# Fitting a minibinder to a Corynebacterium ATP-binding cassette domain

This site asks a binder to do three kinds of chemistry at once: satisfy the backbone of a β-strand, cover the greasy side chains beside it, and accommodate charges around the rim. It belongs to an ATP-binding cassette domain-containing protein from Corynebacterium.

Target sequence: PQHNAVDTSQTVRDLVQTAAWLHGYSRSEARSAASEAIALVHLSDNEGDRFSSLSGGMQRRAMVAVGIAHRPDVLILDEPTSGLDPNHRASLLNIIRRLSEKTSVIMSTHISSDIEPTDRVLFLDSGHIVADVRSEELERKYGSIDAAFGQLTAGVI

Starting 65-residue minibinder: MLYQVLKSIKNPEKKTEVLEFLKKILEEAGMDESVISKILEKLKKAKSFEEAIKAFEENNIAFIS

Co-folded model of the target and the binder:
Amino acid sequence: PQHNAVDTSQTVRDLVQTAAWLHGYSRSEARSAASEAIALVHLSDNEGDRFSSLSGGMQRRAMVAVGIAHRPDVLILDEPTSGLDPNHRASLLNIIRRLSEKTSVIMSTHISSDIEPTDRVLFLDSGHIVADVRSEELERKYGSIDAAFGQLTAGVI
Amino acid sequence: MLYQVLKSIKNPEKKTEVLEFLKKILEEAGMDESVISKILEKLKKAKSFEEAIKAFEENNIAFIS
């Protein structure tokens, strides 16, 4: 179960607007913030739809909009692309990359293709950081991000 | 992944590891050291995942899992 409890019968607009309001926005500020957040995740055509009526990929994007409604300084995304088909995964990654231009984004993933060359990557093994490098340096050192993952996890044992 | 790390904050034996990990990711996020220190003080006292998330939210950090 997610820690973000939401009333899935509410519309996308209501969910996102409520998130901003709960963080201290006035009613008019929350309305404006919700429209902006919904646009950022490409759900403007669905703002009147119930959350429960959205596909899983669209629900994932709606939750991102809920999380950014109050314009946080830092956004932490835990396995955000997990379980999505390739099309929805690509769409979500594009959104995340756009958000990272103005917001500090920390993303966890076990999918190597989620990572881009300019990313700074922290490798975890059993809760410990075993490597802290730029992705391009991993490719230079190990040949690919997949190869780096295999060697870093295998070498630890 | 991160959800499980945060859940372990209630375990005194793992708390130091969790705090060091969280300090590192907040530093990588570019947060000011004084803000990081305030968050970590609250996280030291956190006894549940929910209290840890509240510490993030009070300091303008969104967590989505």
């Amino acid at each position: 179960p997610q820690h973000n409890a939401v009333d899935t019968s509410q519309t996308v607009r209501d969910l996102v607007q409520t998130a901003a309001w709960l963080h201290g926005y006035s009613r008019s500020e929350a309305r404006s913030a919700a429209s902006e957040a919904i646009a950022l995740v490409h759900l403007s055509d669905n703002e009147g739809d119930r959350f429960s009526s959205l596909s899983g990929g669209m629900q994932r994007r709606a939750m991102v909009a809920v999380g950014i409604a109050h314009r946080p300084d830092v956004l932490i995304l835990d396995e955000p692309t997990s379980g999505l088909d390739p099309n929805h995964r690509a769409s979500l990654l594009n959104i995340i990359r756009r958000l990272s231009e103005k917001t500090s984004v920390i993303m966890s993933t076990h999918i190597s293709s989620d990572i881009e060359p300019t990313d700074r990557v922290l490798f975890l093994d059993s809760g410990h950081i075993v490597a802290d490098v730029r992705s391009e340096e991993l490719e230079r050192k190990y040949g690919s991000i997949d190869a780096a993952f295999g060697q870093l996890t295998a070498g630890v044992i | 992944m991160l959800y499980q790390v945060l859940k372990s904050i209630k375990n005194p034996e793992k708390k130091t590891e969790v705090l060091e990990f969280l300090k590192k990711i907040l530093e990588e996020a570019g947060m000011d050291e004084s803000v990081i220190s305030k968050i970590l003080e609250k996280l030291k006292k956190a006894k549940s995942f929910e209290e840890a998330i509240k510490a993030f939210e009070e300091n303008n950090i969104a967590f989505i899992s």

Every structure here, and every gain, loss or tie, is computed rather than measured.

In the starting model, binder residues 60–64 pair with the target's D73–D78 stretch, the binder's N-terminus sits against target D78, and its second helix lies across target I106, L122 and I129. Each round adds mutations to the template, the best binder so far.

## Round 1: I53T+N60G

Binder I53 rests against target H3. Binder N60, just ahead of the strand, contacts target P72 and hydrogen-bonds to D73. The I53T+N60G mutant should bind far less avidly than the template. T53 finds no lasting partner, and G60 retains only its backbone bonds to target D73 and V74. Lost packing and a floppier strand entrance could both contribute.

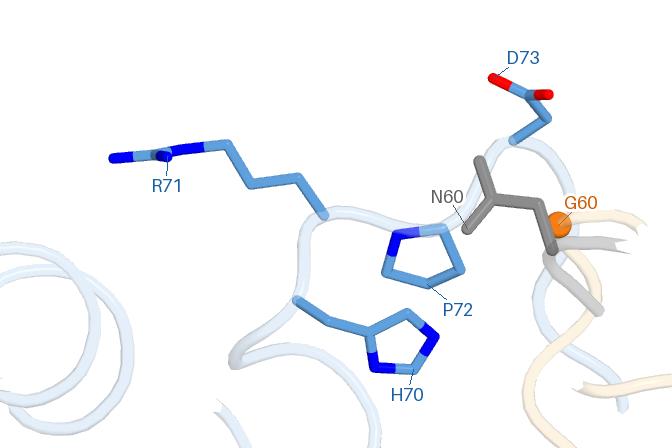
N60G near target P72 and D73, with the old side chain gray, the new one orange and target residues blue. Throughout, dashed lines are the polar contacts of just the one model drawn; the text follows the consensus of the predictions, so the two can differ.

## Round 2: L2I+N60G

Binder L2 lies against target D78 and S108, and N60 again gives up its side chain at P72 and D73. The pair is a predicted setback for binding. I2 keeps the leucine's contacts and adds target I76, so the stripped position 60 is the likelier culprit, though neither mutation is tested alone.

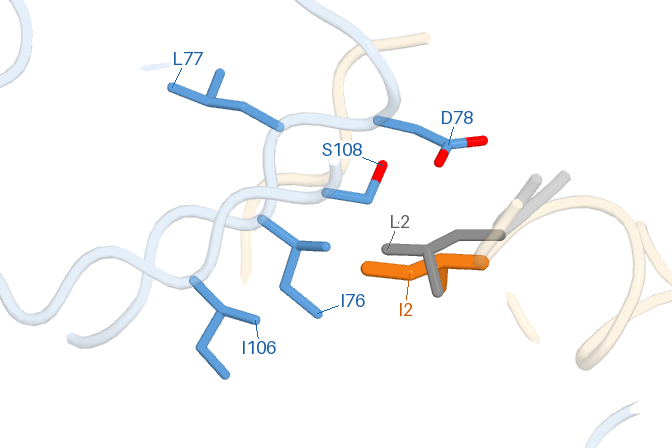
L2I among target I76, D78 and S108.

## Round 3: I61M+A62Y

In the binder's strand, I61 covers target V74 and I76, while A62 faces G67 and P72. With I61M+A62Y in place, the target is expected to be engaged far worse. No reliable complex emerges. A tyrosine may not fit where a methyl meets the target's helix, and methionine favors strands less than isoleucine does.

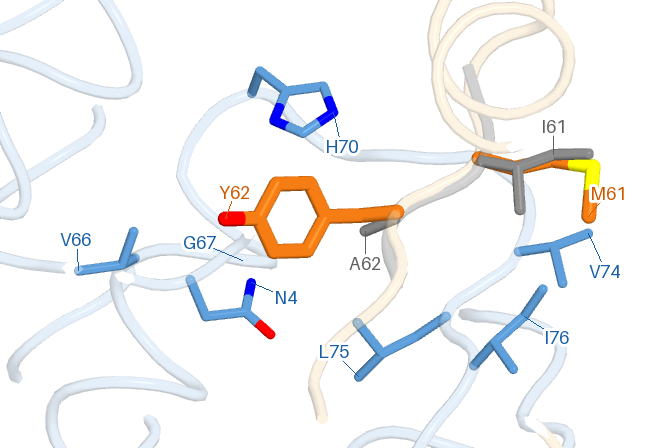
I61M+A62Y beside target G67, H70, V74 and I76.

## Round 4: M31L+F63Y

Binder M31 touches target V74, and F63 lies on H3 and I76. The predicted effect is to leave binding about as it is, so the template stays. L31 still covers target V74, while Y63 keeps I76 and trades H3 for a hydrogen bond to D78. Both look like conservative exchanges.

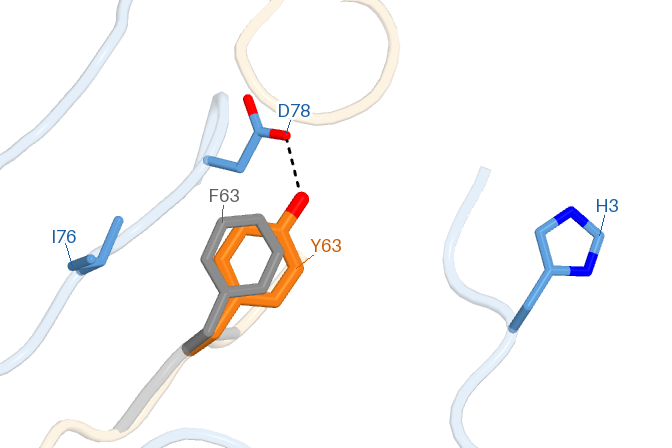
F63Y with target H3, I76 and D78.

## Round 5: L2I+A62L

These mutations alter binder L2, on target D78 and S108, and A62, on G67 and P72. The mutant should bind much more weakly than the template, and its placement is uncertain. Since I2 docked in round 2, suspicion again falls on bulk at position 62.

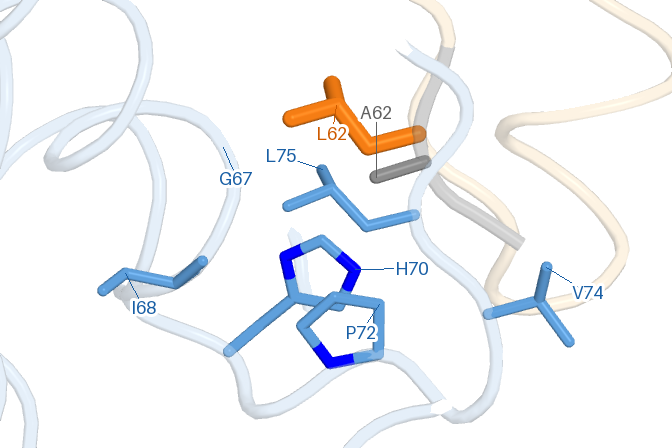
A62L near target G67, H70, P72 and L75.

## Round 6: I25M+E28N

On the binder's second helix, I25 contacts target I106. Binder E28 forms a salt bridge with target R120 but also sits near the like-charged D132. Together the mutations are a computed improvement for binding, and this becomes the template.

M25 stays on target I106, and N28 still leans on R120 while hydrogen-bonding to D132. Binder F21 also gains target L122. A neutral amide plausibly suits a spot between opposite charges, shedding repulsion at the price of a salt bridge, but the methionine may share the credit.

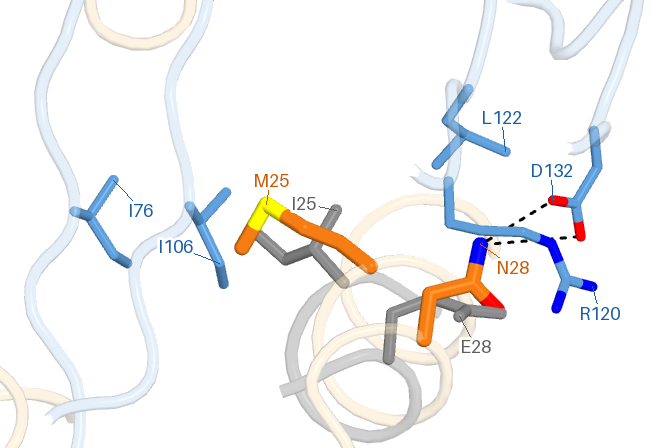
I25M+E28N facing target I106, R120 and D132.

## Round 7: L2F+N28E

Binder L2 touches target D78 and S108, and N28 bonds to D132. With L2F+N28E in place, modelled engagement is far worse. E28 restores both the salt bridge to target R120 and the repulsion from D132. F2 spreads onto target I76, L77, I106 and M107, but binder M1 loses E79 and H110. The result fits the charge argument, although the ring could also be crowding the N-terminus.

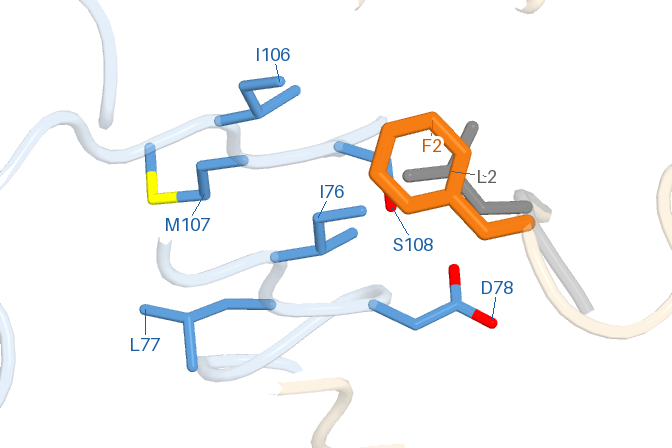
L2F among target I76, D78, I106 and S108.

## Round 8: M25K+M31A

Binder M25 and M31 cover target I106 and V74, respectively. These mutations are predicted to weaken binding sharply, and no dependable binding mode appears. Putting a charge against one hydrophobic residue while uncovering another is a reasonable explanation.

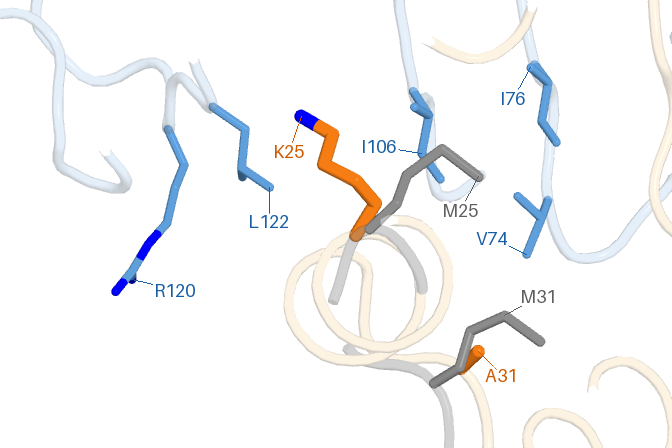
M25K+M31A near target V74, I76 and I106.

## Round 9: M1L+K24H

Binder M1 contacts target E79, S108, T109 and H110. Binder K24 lies along target L122 and I129 and forms a salt bridge with D132. The mutant should bind far less avidly than the template.

The binder shifts: L1 makes backbone bonds to target S100 and V105, and L2 leaves D78 and S108. H24 loses target L122 and keeps only a hydrogen bond in place of the salt bridge. A shorter, mostly neutral side chain may anchor the helix poorly, though the shift blurs cause and effect.

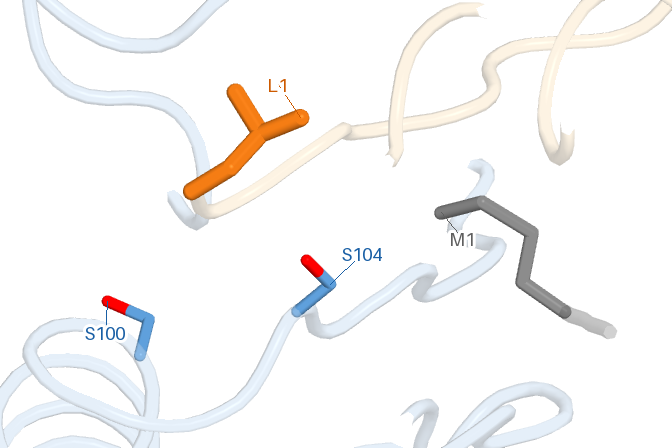
M1L near target S100 and S104, with the old binder laid onto the new pose.

## Round 10: N60Y+I64M

Binder N60 engages target P72 and D73, and I64 nestles against M63, G67 and L77. This pair is a large predicted setback. M64 reproduces the isoleucine's contacts, whereas Y60 loses target P72 and the side-chain bond to D73. That points tentatively to position 60.

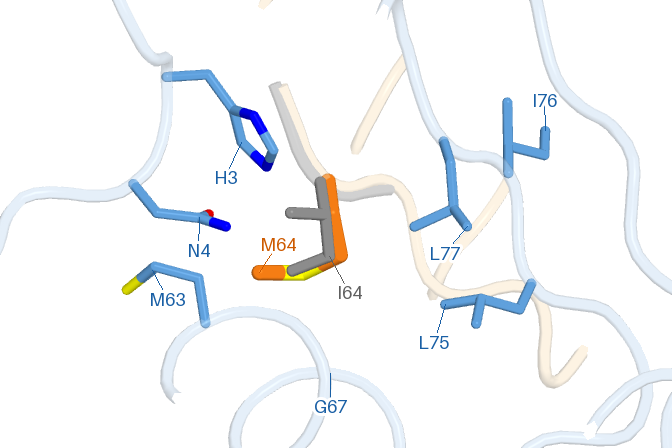
I64M against target M63, G67 and L77.

## Round 11: F63Y+I64V

In this template, binder F63 touches target H3, I76 and D78, while I64 meets M63, G67 and L77. With F63Y+I64V in place, the target should be engaged about as well as before, and neither mutation is kept. Y63 again bonds to target D78. V64 loses target G67 but preserves the strand pairing, so a smaller β-branched residue seems tolerable.

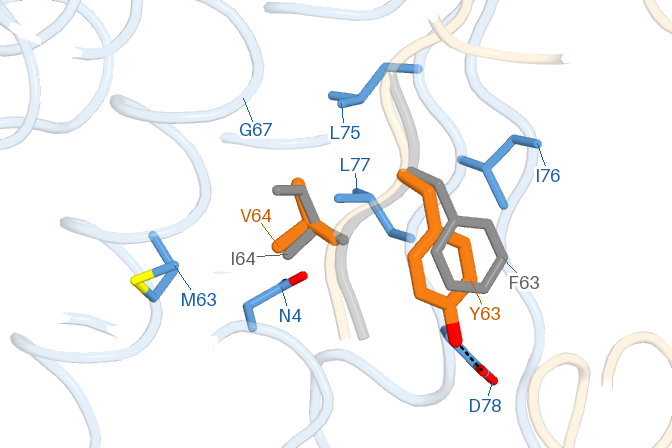
F63Y+I64V beside target M63, I76, L77 and D78.

## Round 12: F49L+N60S

Binder F49 rests on target H3, and N60 on P72 and D73. The computed effect is to weaken binding greatly. L49 has no persistent target contact. S60 still hydrogen-bonds to target D73 but misses P72, as glycine and tyrosine did. A hydrogen bond alone may therefore not replace asparagine's fit, although losing F49 could also matter.

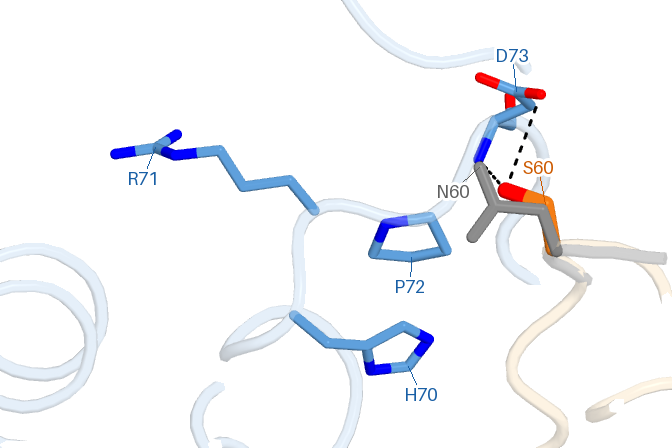
N60S near target P72 and D73.

## Round 13: A62I+F63L

Binder A62 faces target G67 and P72, and F63 spans H3, I76 and D78. The mutant should bind much less avidly than the template. I62 adds target H70 and L75, while L63 holds only I76. The extra contacts may reflect crowding, compounded by loss of the neighboring ring.

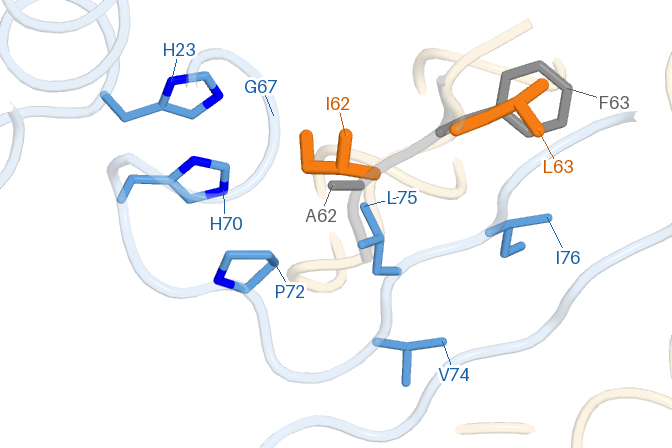
A62I+F63L with target G67, H70, P72, L75 and I76.

## Round 14: Y3R+F63L

Binder Y3 touches target P1 and bonds through its backbone to D78, and F63 again covers H3, I76 and D78. The combination is a major setback in predicted binding. R3 keeps the backbone bond but gains no salt bridge, and L63 again reaches only target I76. Since tyrosine was tolerated at 63, an aromatic ring extending to target D78 may be what counts.

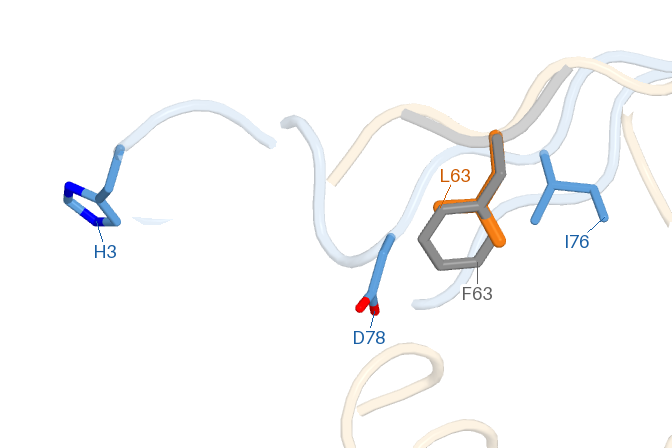
F63L with target H3, I76 and D78.

## Round 15: Y3L+A62V

Here the changes fall on binder Y3, at target P1 and D78, and A62, at G67 and P72. With Y3L+A62V in place, the target is expected to be engaged worse. L3 retains just the backbone bond. V62 adds target L75, but binder I64 loses G67. Valine is the smallest replacement at 62 and accompanies the mildest loss, consistent with tight space.

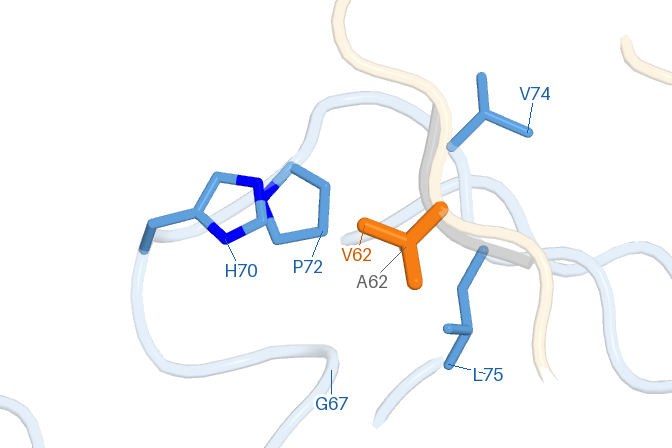
A62V near target G67, P72 and L75.

## Round 16: M1S+K24R

Binder M1 lies on target E79, S108, T109 and H110, and K24 reaches past L122 and I129 to D132. The predicted effect is to strengthen binding, so both mutations are kept.

S1 only grazes target D78 and E79, suggesting that the methionine's packing is dispensable. R24 retains target L122, I129 and the D132 salt bridge. Its guanidinium may pair better with the carboxylate, but the contacts do not explain the gain or show which mutation supplies it.

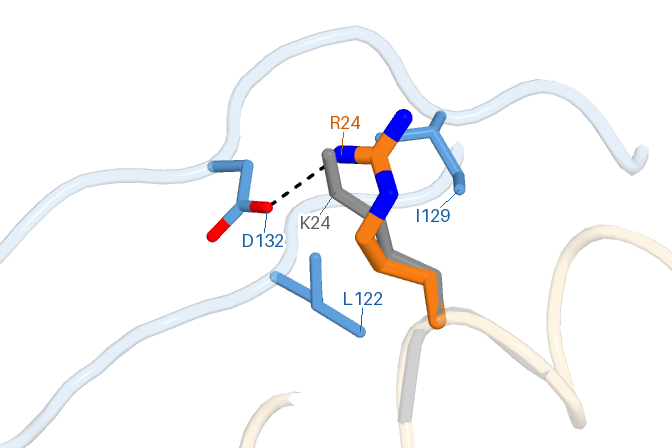
K24R beside target L122, I129 and D132.

## What this target wants

The best design carries M1S+K24R+I25M+E28N. Its modelled interface is confident, and it is predicted to bind far better than the starting binder.

Final sequence: SLYQVLKSIKNPEKKTEVLEFLKRMLENAGMDESVISKILEKLKKAKSFEEAIKAFEENNIAFIS

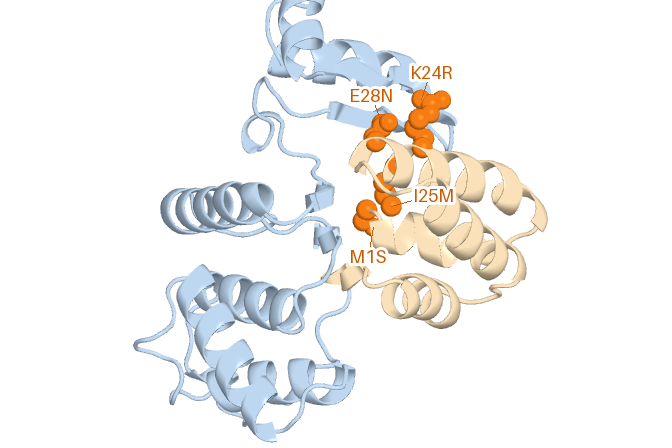
The final complex, target pale blue and binder pale orange, with side chains that differ from the start as orange spheres.

Because mutations came in pairs, single-position preferences remain inferences. The predictions favor preserving the binder strand's pairing with target D73–D78, with asparagine at 60, isoleucine at 61, alanine at 62, phenylalanine or tyrosine at 63, and isoleucine or valine at 64. They also favor keeping binder L2 and Y3, whose backbones bond to target D78, while position 1 can be small and polar.

Along the binder's second helix, the models favor hydrophobic F21 and M25 over target L122, I129 and I106, with methionine or leucine at 31 covering V74. Binder position 24 suits a long cation reaching target D132, and position 28 a neutral amide between R120 and D132.

The predictions argue against enlarging binder A62, replacing N60, removing the ring at 63, trimming F49 or I53 near target H3, or placing a positive charge on target I106 or a negative one beside D132.